# Reading a Nanobody Interface on Cas2

What should a binder do with a phenylalanine that sits in a surface loop, its greasy ring within reach of a partner? Around it lie lysines, acids and a tyrosine, each asking for different chemistry. The target is the CRISPR-associated protein Cas2 from *Bacillus*, and the binder is a nanobody. Nothing here was measured in a laboratory: the structures are computed, and each effect is judged by how favorably a structure prediction model rates the interface.

Target sequence: MSNLKMITYVLKKPERYYEDFIKAIKDYETCAKITEFTWFVSTSDSCIRIMDTLKKHIDFNDRLFITEISGVSAWQNIICKT

Starting nanobody: QVQLAESGGGLVQAGGSLRLSCAASGRGFTVIKMGWFRQAPGKERDFVAGIRASRGYTYYADSVKGRFTITRDNYKNTLYLQMDSLKPEDTAVYYCKGLFEHASTGSAYDVWGQGTLVTVSS

The two are predicted to dock like this:
């Protein structure tokens, strides 16, 4: 069971409409913003539980995808500073 | 258990108007968000309009923006869709959807209505 999850989304409205959504992601003790629309979180919560938590804060026509991550990664110009 | 019941569908000429209603009944829930979807024959169910309960934010598919208006009566737990300037391509079964939260547990769940047919003739 992987504790590392990727959260990625497409939100139709300007960012100010999603403060509660971003707060819910940041409430995970360990989180890192990877790109403008992608976060990694470390949590024992299942992908379904994370979806149920986060879907409360978005619109029905917004897109949200959550998956477990394992294996090797590569990157260029990610956002995370820490 | 929450139940959703749609009404107000029917046959209308292009350029006409219809108002759909969706009554939410049941006990022990909080409304998180509600919306309308539609499904034309042979097509997937597509988003039409939605409203978030807590802040009242409304949002629309591009194809209906400026023609359709979503509203909610918080007291009656009833969702409305005012459809103006109707076009033949608006012909579909319209479904009400809600995301609700159990008052006792805080668990969220989706509910769909049974649908109401809207036919727009040219």
């Amino acid at each position: 069971m992987s504790n590392l999850k990727m959260i990625t989304y497409v939100l139709k409205k300007p960012e100010r409409y999603y403060e509660d959504f971003i707060k819910a992601i940041k409430d995970y003790e360990t989180c890192a913003k990877i790109t403008e629309f992608t976060w990694f979180v470390s949590t024992s919560d299942s992908c379904i539980r994370i979806m149920d938590t986060l879907k409360k804060h978005i619109d029905f026509n917004d897109r949200l995808f959550i998956t477990e991550i394992s294996g090797v990664s590569a990157w260029q110009n990610i956002i995370c500073k820490t | 258990q929450v139940q959703l019941a749609e009404s107000g569908g029917g046959l209308v000429q292009a350029g006409g108007s219809l108002r759909l209603s969706c009554a939410a009944s049941g006990r022990g829930f909080t409304v998180i968000k509600m919306g309308w979807f539609r499904q034309a024959p042979g097509k997937e169910r597509d988003f039409v309009a939605g409203i978030r309960a807590s802040r009242g934010y409304t949002y629309y598919a591009d194809s209906v923006k400026g023609r359709f208006t979503i509203t909610r009566d918080n007291y009656k737990n009833t969702l409305y869709l005012q459809m103006d300037s109707l076009k033949p391509e608006d012909t579909a079964v319209y479904y009400c959807k809600g995301l609700f939260e159990h008052a006792s547990t805080g668990s969220a769940y989706d509910v769909w209505g049974q649908g109401t047919l809207v036919t727009v003739s040219s």

Residues are counted sequentially along each chain, not by an antibody scheme. The ring in question is the target's F60. In the starting model, the binder's K33, F37, F47, Y59, K97 and L99 all touch it. Nearby, binder R52 pairs with target D59, while binder E101 and D110 pair with target K56 and K55. Each candidate below edits the current lead, and its edits carry forward only if it is predicted to do better.

## 1. G35V + Y59E + G98Y + D110I

Could G35V + Y59E + G98Y + D110I cost the binder some of its grip on the target? In the lead, Y59 in CDR2 lies against D59, F60 and N61 and hydrogen-bonds to the backbone of F60. D110 in CDR3 forms a salt bridge with K55, and G35 and G98 only graze F60.

Yes, the predicted grip loosens badly, and the lead stands. The model finds no placement it trusts, so there are no new contacts to read. One likely contributor is Y59E, which brings a negative charge towards the target's own acid, D59.

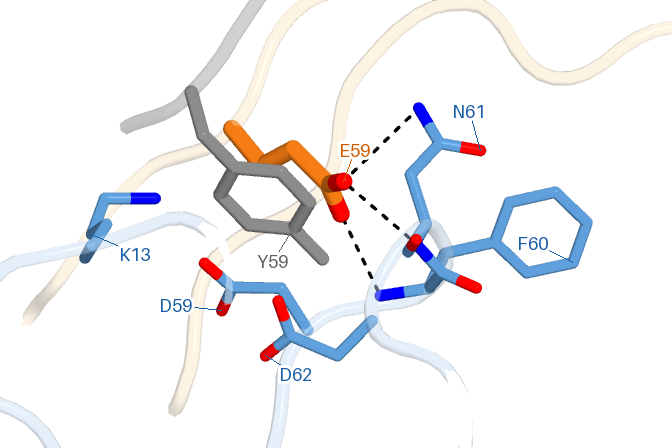
Close-up of Y59E, with the old side chain gray, the new one orange, and target residues K13, D59, F60, N61 and D62 blue. Here and below, any dashes link polar atoms that lie close in one sampled model; only those that persist from model to model count as bonds in the text.

## 2. K33F + L99F + D110L

Up, down, or flat: predicted binding after K33F + L99F + D110L? K33 in CDR1 touches F60 and hydrogen-bonds to the backbone of K55 and I58. L99 in CDR3 rests on K55 and F60, and D110 pairs with K55.

Down, by a large margin, so the lead is unchanged. Again the model commits to no clear arrangement. Perhaps the site misses polar partners: K33F and D110L both replace a charged side chain with a greasy one.

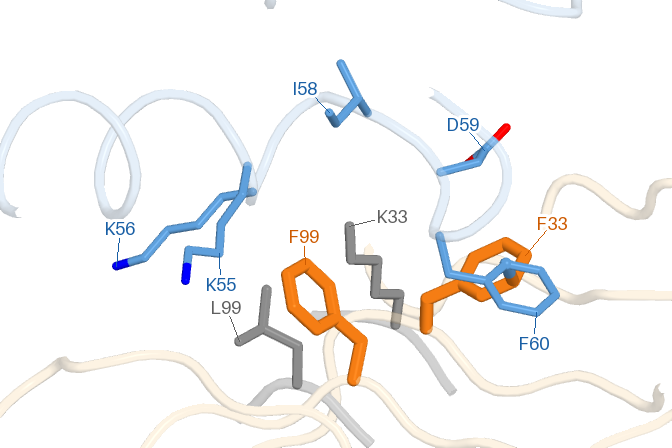
Close-up of L99F and K33F beside target residues K55, K56, I58, D59 and F60.

## 3. G35S

Does the G35S variant still hold onto the target as well as before? This is a single edit, and a small one. G35, in CDR1, makes only marginal contact with F60.

No, it is predicted to hold on far less well, and G35 stays. The computed complex loses its definition, so no replacement contacts can be described. A plausible reading is size: glycine has no side chain, and this spot may not have room for even a small one.

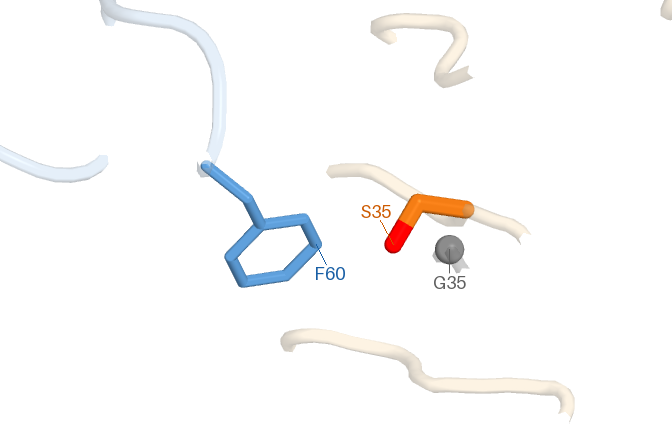
Close-up of G35S beside target residue F60.

## 4. T58S + Y59L + L99I + E101L

Could T58S + Y59L + L99I + E101L cost the binder some of its grip? T58 in CDR2 only brushes K13. Y59 covers D59, F60 and N61, L99 covers K55 and F60, and E101 in CDR3 makes a salt bridge with K56.

Yes, the modelled grip loosens greatly, and none of the four is kept. No dependable pose emerges. T58S and L99I are mild changes, but E101L removes a negative charge that faces a lysine, which may be part of the cost.

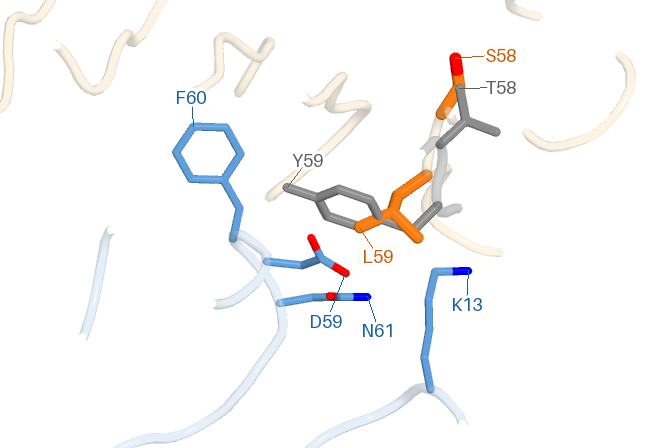
Close-up of Y59L and T58S beside target residues K13, D59, F60 and N61.

## 5. R52K + G98M + L99H

Up, down, or flat: predicted binding after R52K + G98M + L99H? R52 in CDR2 does several jobs: a salt bridge with D59, a hydrogen bond to the backbone of Y17, and contact with I58. G98 skims F60, and L99 sits on K55 and F60.

Down, and steeply; the lead holds. The model cannot settle the complex. R52K keeps the positive charge, so charge alone does not account for the fall. G98M, which puts a long side chain where there was none, may be one cause.

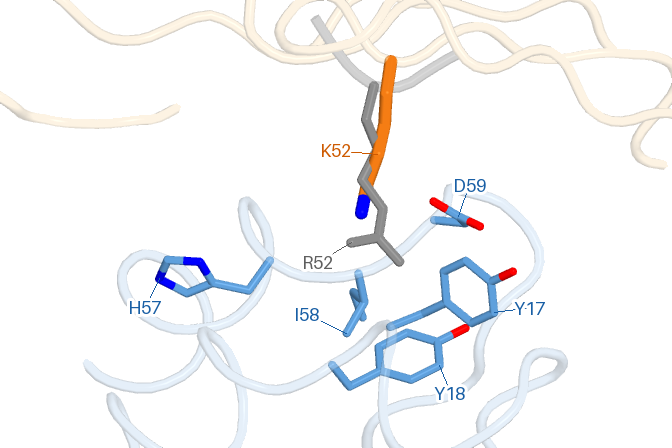
Close-up of R52K beside target residues Y17, Y18, H57, I58 and D59.

## 6. R52I + Y57E + Y59W + D110R

Does the R52I + Y57E + Y59W + D110R variant still hold onto the target as well as before? R52 pairs with D59, Y57 in CDR2 lies on Y17, Y59 covers D59, F60 and N61, and D110 pairs with K55.

No, it is expected to hold on much less well, and the lead remains. Its binding mode is left unresolved. D110R is a natural suspect, since it swaps an attraction to K55 for a repulsion, though four edits at once prevent a firm verdict.

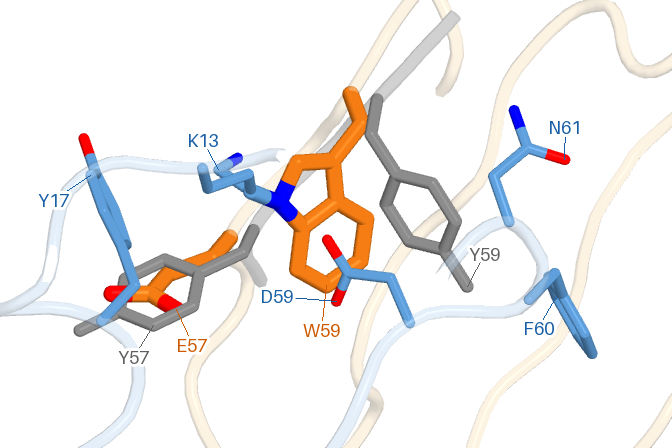
Close-up of Y59W and Y57E beside target residues K13, Y17, D59, F60 and N61.

## 7. M34T + S54K + A103K + A108V

Could M34T + S54K + A103K + A108V cost the binder some of its grip? M34 in CDR1 just reaches F60, and A108 in CDR3 touches K56. S54 in CDR2 and A103 in CDR3 have no steady contact with the target.

No, the predicted grip tightens, and all four edits join the current lead. K54 now forms a salt bridge with D20, while V108 still touches K56, T34 still just reaches F60, and K103 touches nothing. A backbone hydrogen bond from G106 to K56 disappears. The new pairing of opposite charges is the likeliest help, but the edits were not tested apart.

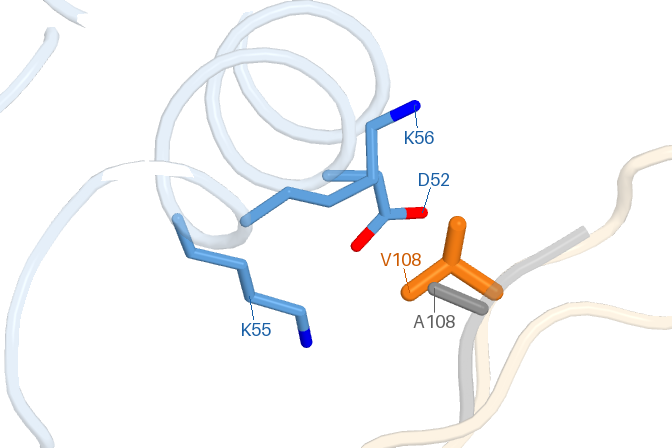
Close-up of A108V beside target residues D52, K55 and K56.

## 8. I32R + R52K + E101D

Up, down, or flat: predicted binding after I32R + R52K + E101D? I32 in CDR1 rests on K56, R52 pairs with D59, and E101 pairs with K56.

Down, by a wide margin, and the lead is untouched. The model offers no reliable pose. I32R may hurt by setting a positive charge near the positive K56, though it shares the blame with two other edits.

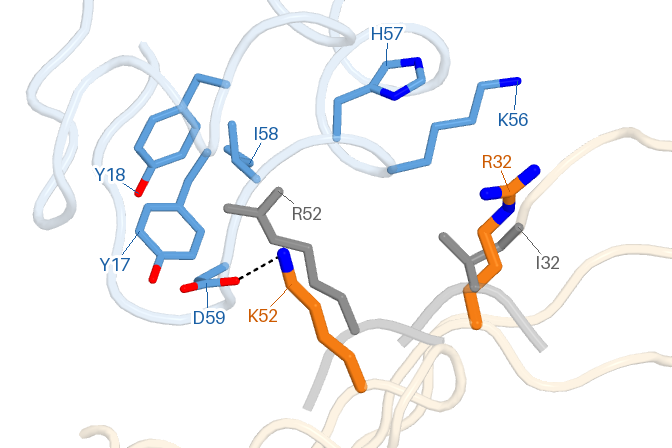
Close-up of R52K and I32R beside target residues Y17, Y18, K56, H57, I58 and D59.

## 9. I32L + R52L + Y57I + L99Y

Does the I32L + R52L + Y57I + L99Y variant still hold onto the target as well as before? I32 lies on K56, R52 has its salt bridge with D59, Y57 lies on Y17, and L99 touches K55, K56 and F60.

Yes, just as well by prediction, which is not enough to replace the lead. L52 keeps only I58, giving up the salt bridge and hydrogen bond. Meanwhile I57 touches K13 as well as Y17, and Y99 adds a hydrogen bond to the backbone of D52. L32 stays on K56. Gains and losses may roughly cancel.

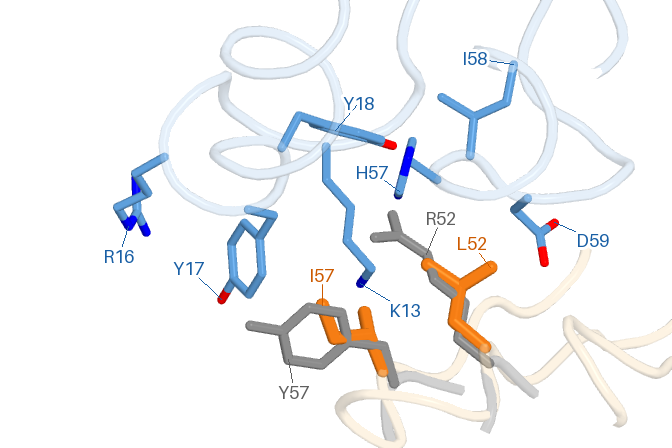
Close-up of R52L and Y57I beside target residues K13, R16, Y17, Y18, H57, I58 and D59.

## 10. I32W

Could I32W cost the binder some of its grip? This edit stands alone, at the CDR1 position where I32 rests on K56.

No, the grip is predicted to tighten, and W32 enters the current lead. It stays on K56, K54 gains closer contact with D20, and V108 lets go of K56. Tryptophan's larger aromatic surface probably covers the lysine better than isoleucine does.

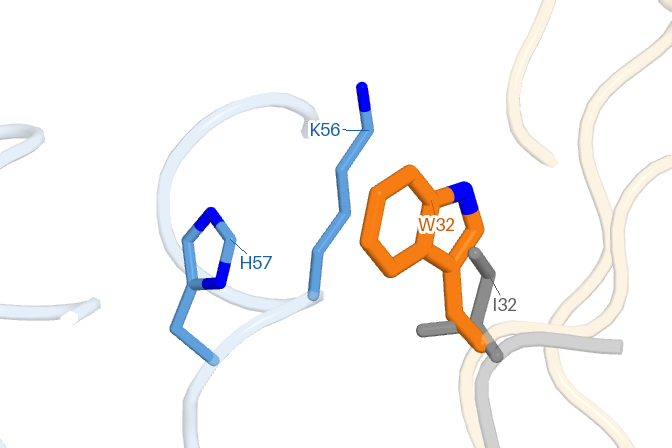
Close-up of I32W beside target residues K56 and H57.

## 11. W32E

Up, down, or flat: predicted binding after W32E? W32 lies against K56, a lysine, so an acid might seem a natural partner.

Down, clearly though not drastically, and W32 stays. E32 still touches K56, but the model shows no salt bridge between them. The loss of a broad aromatic surface likely outweighs the appeal of opposite charge.

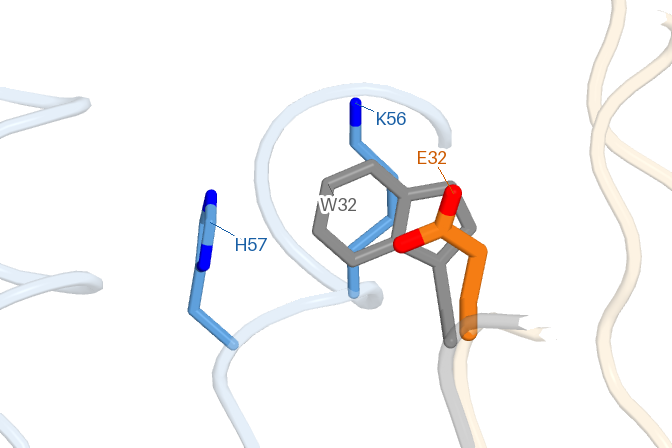
Close-up of W32E beside target residues K56 and H57.

## 12. R52W + Y57L + T58Q + K97L

Does the R52W + Y57L + T58Q + K97L variant still hold onto the target as well as before? R52 pairs with D59, hydrogen-bonds to the backbone of Y17 and H57, and touches I58, with K13's like charge close by. Y57 lies on Y17, T58 brushes K13, and K97 in CDR3 touches F60.

No, it is predicted to hold on far less well, and the lead stays. W52 touches H57 and I58 and hydrogen-bonds to D59, L57 barely reaches Y17, Q58 still brushes K13, and L97 remains on F60. Elsewhere, K54 and R55 both lose their salt bridges with D20, and that loss of charge pairing may explain part of the drop.

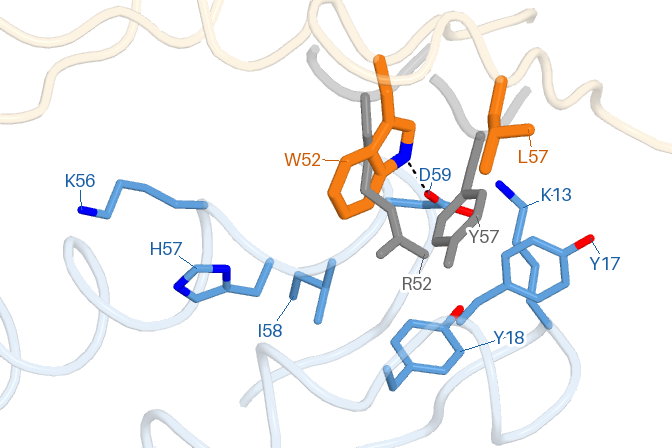
Close-up of R52W and Y57L beside target residues K13, Y17, Y18, K56, H57, I58 and D59.

## 13. K97V

Could K97V cost the binder some of its grip? K97 touches F60, a greasy ring that gives its charge no partner.

No, the modelled grip stays about as before, so K97 remains in the lead for now. V97 still touches F60, which suggests that the lysine's charge matters little here.

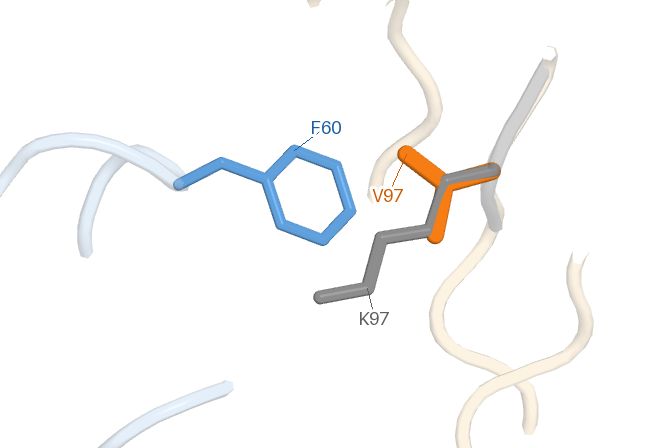
Close-up of K97V beside target residue F60.

## 14. K33Y + K54R + Y59W + L99P

Up, down, or flat: predicted binding after K33Y + K54R + Y59W + L99P? K33 touches F60 and hydrogen-bonds to the backbone of K55 and I58. K54 pairs with D20, Y59 covers D59, F60 and N61, and L99 rests on K55 and K56.

Down, very far, and the lead keeps its residues. No trustworthy pose is left to inspect. K54R preserves charge, so the trouble more likely lies elsewhere, perhaps in K33Y, which puts a bulky ring in place of a slim charged chain.

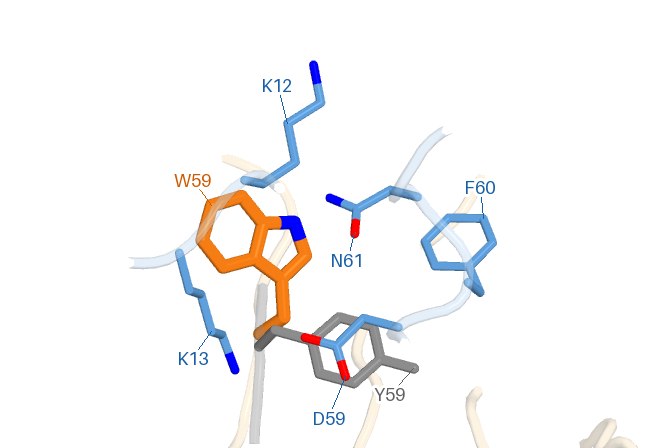
Close-up of Y59W beside target residues K12, K13, D59, F60 and N61.

## 15. Y59F

Does the Y59F variant still hold onto the target as well as before? The edit removes only a hydroxyl group, and with it the side chain's hydrogen bond to the backbone of F60.

Yes, just as well by prediction, so the lead keeps Y59. F59 still covers D59, F60 and N61 and now touches K13, while R55 gains a salt bridge with E19. The hydroxyl seems dispensable, perhaps because the ring's surface contact remains.

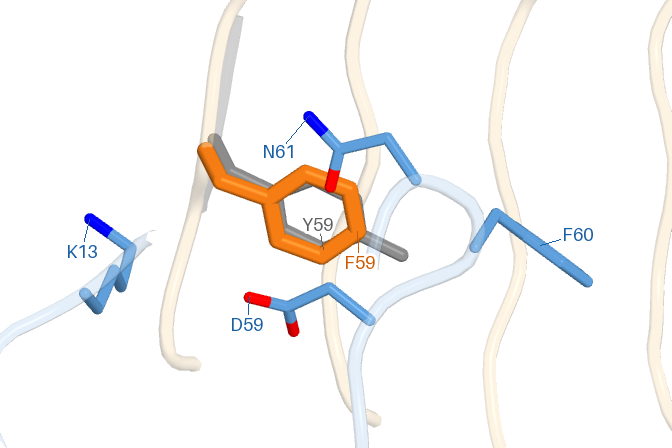
Close-up of Y59F beside target residues K13, D59, F60 and N61.

## 16. G28D + Y59S + K97V

Could G28D + Y59S + K97V cost the binder some of its grip? G28 in CDR1 has no steady contact, Y59 covers D59, F60 and N61, and K97 touches F60.

No, the grip is predicted to tighten, and all three edits enter the current lead. Yet S59 touches only D59, D28 touches nothing, and V97 stays on F60. The contacts do not explain the gain. K97V alone was flat, so the benefit may come from G28D, Y59S or the combination.

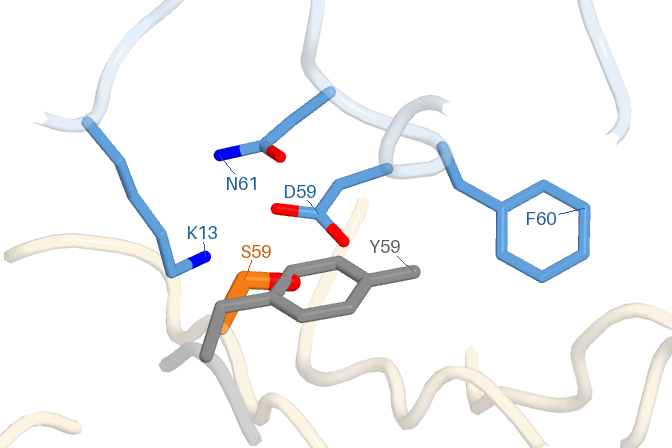
Close-up of Y59S beside target residues K13, D59, F60 and N61.

## 17. Y57D + G98S + L99F

Up, down, or flat: predicted binding after Y57D + G98S + L99F? Y57 lies on Y17, G98 skims F60, and L99 rests on K55 and K56.

Down, and sharply, so the lead stays. Surprisingly, D57 still touches Y17, S98 still skims F60, and F99 even adds F60 to its two lysines. R52 loses contact with Y18, and K54 sits less closely on D20. These small changes do not account for so large a fall.

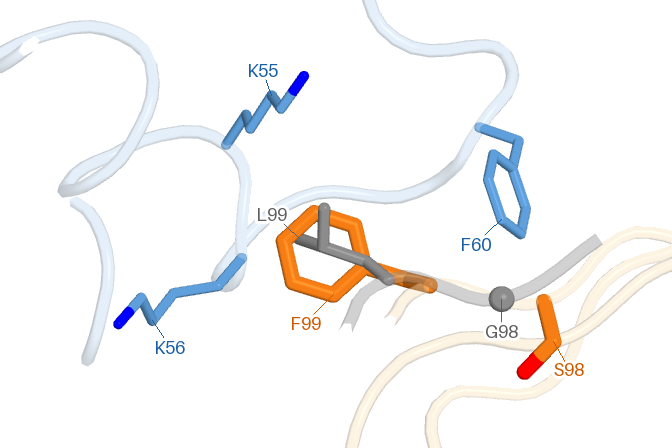
Close-up of L99F and G98S beside target residues K55, K56 and F60.

## 18. V108K

Does the V108K variant still hold onto the target as well as before? V108 rests on D52, an acid, with K55 and K56 in the same neighborhood.

No, it is predicted to hold on less well, and V108 stays. K108 ends up against K56 rather than D52, and E101 loses its salt bridge with K56. Repulsion between the two lysines is the likely reason.

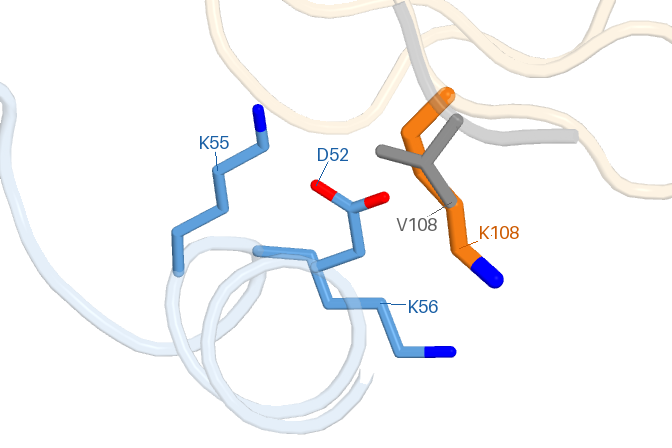
Close-up of V108K beside target residues D52, K55 and K56.

## 19. T34W

Could T34W cost the binder some of its grip? T34 just reaches F60, and tryptophan is far larger.

No, the predicted grip stays about the same, and T34 is kept. W34 also just reaches F60, so the extra size seems to buy no real contact.

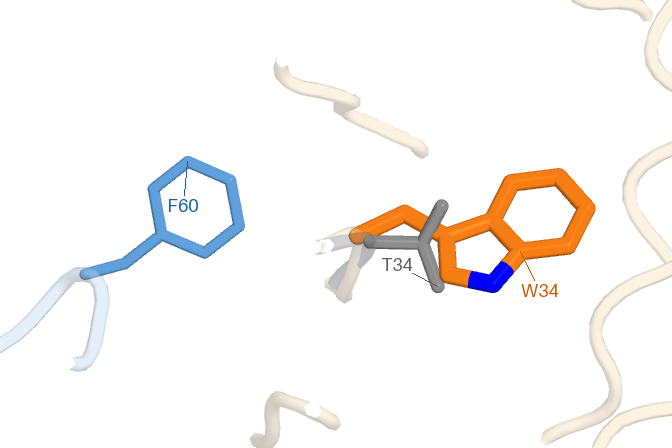
Close-up of T34W beside target residue F60.

## What this target wants from a binder

The best design overall is the lead set by G28D + Y59S + K97V, which also carries M34T, S54K, A103K, A108V and I32W. It is predicted to be far better than the starting nanobody, though whether it binds in reality is unknown.

Final nanobody: QVQLAESGGGLVQAGGSLRLSCAASGRDFTVWKTGWFRQAPGKERDFVAGIRAKRGYTSYADSVKGRFTITRDNYKNTLYLQMDSLKPEDTAVYYCVGLFEHKSTGSVYDVWGQGTLVTVSS

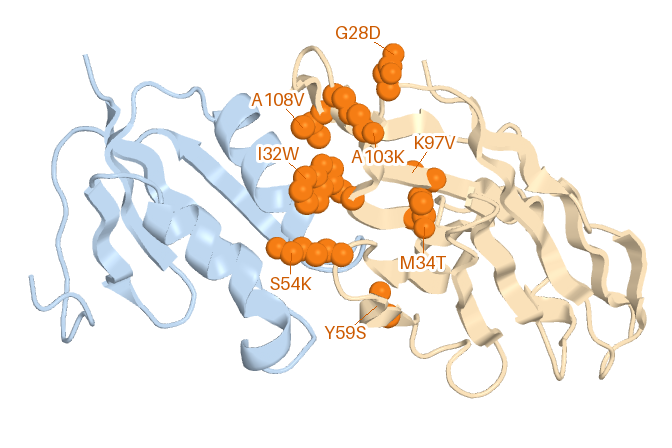
The whole final complex, with the target pale blue, the binder pale orange, and the side chains that differ from the start shown as orange spheres.

So what do the predictions favor? Around F60, they favor greasy contact from F37, F47 and V97, joined by K33, which also hydrogen-bonds to the target's backbone. Aromatic replacements for K33 appear only in failed combinations. Over K56, they favor a broad aromatic at position 32: tryptophan beats both isoleucine and glutamate in single edits.

Charge should be matched to its surroundings. K54 and R55 suit the acids D20 and E19, and E101 suits K56. Position 108 prefers a small greasy residue to a lysine. Every replacement of D110 sits in a failed combination, so keeping it is prudent, although its salt bridge with K55 is not among the final contacts. R52 has the richest set of contacts, but R52L came through flat in company, so its necessity is unproven.

Position 59 is more tolerant than its contacts suggest: phenylalanine is neutral, and serine belongs to a winning combination. Position 99 accepts leucine, and tyrosine in one flat combination. The clearest thing to avoid is a side chain at G35, where serine alone is predicted to be very costly. Changes at G98 also always accompany large losses, but never alone, so that warning is softer.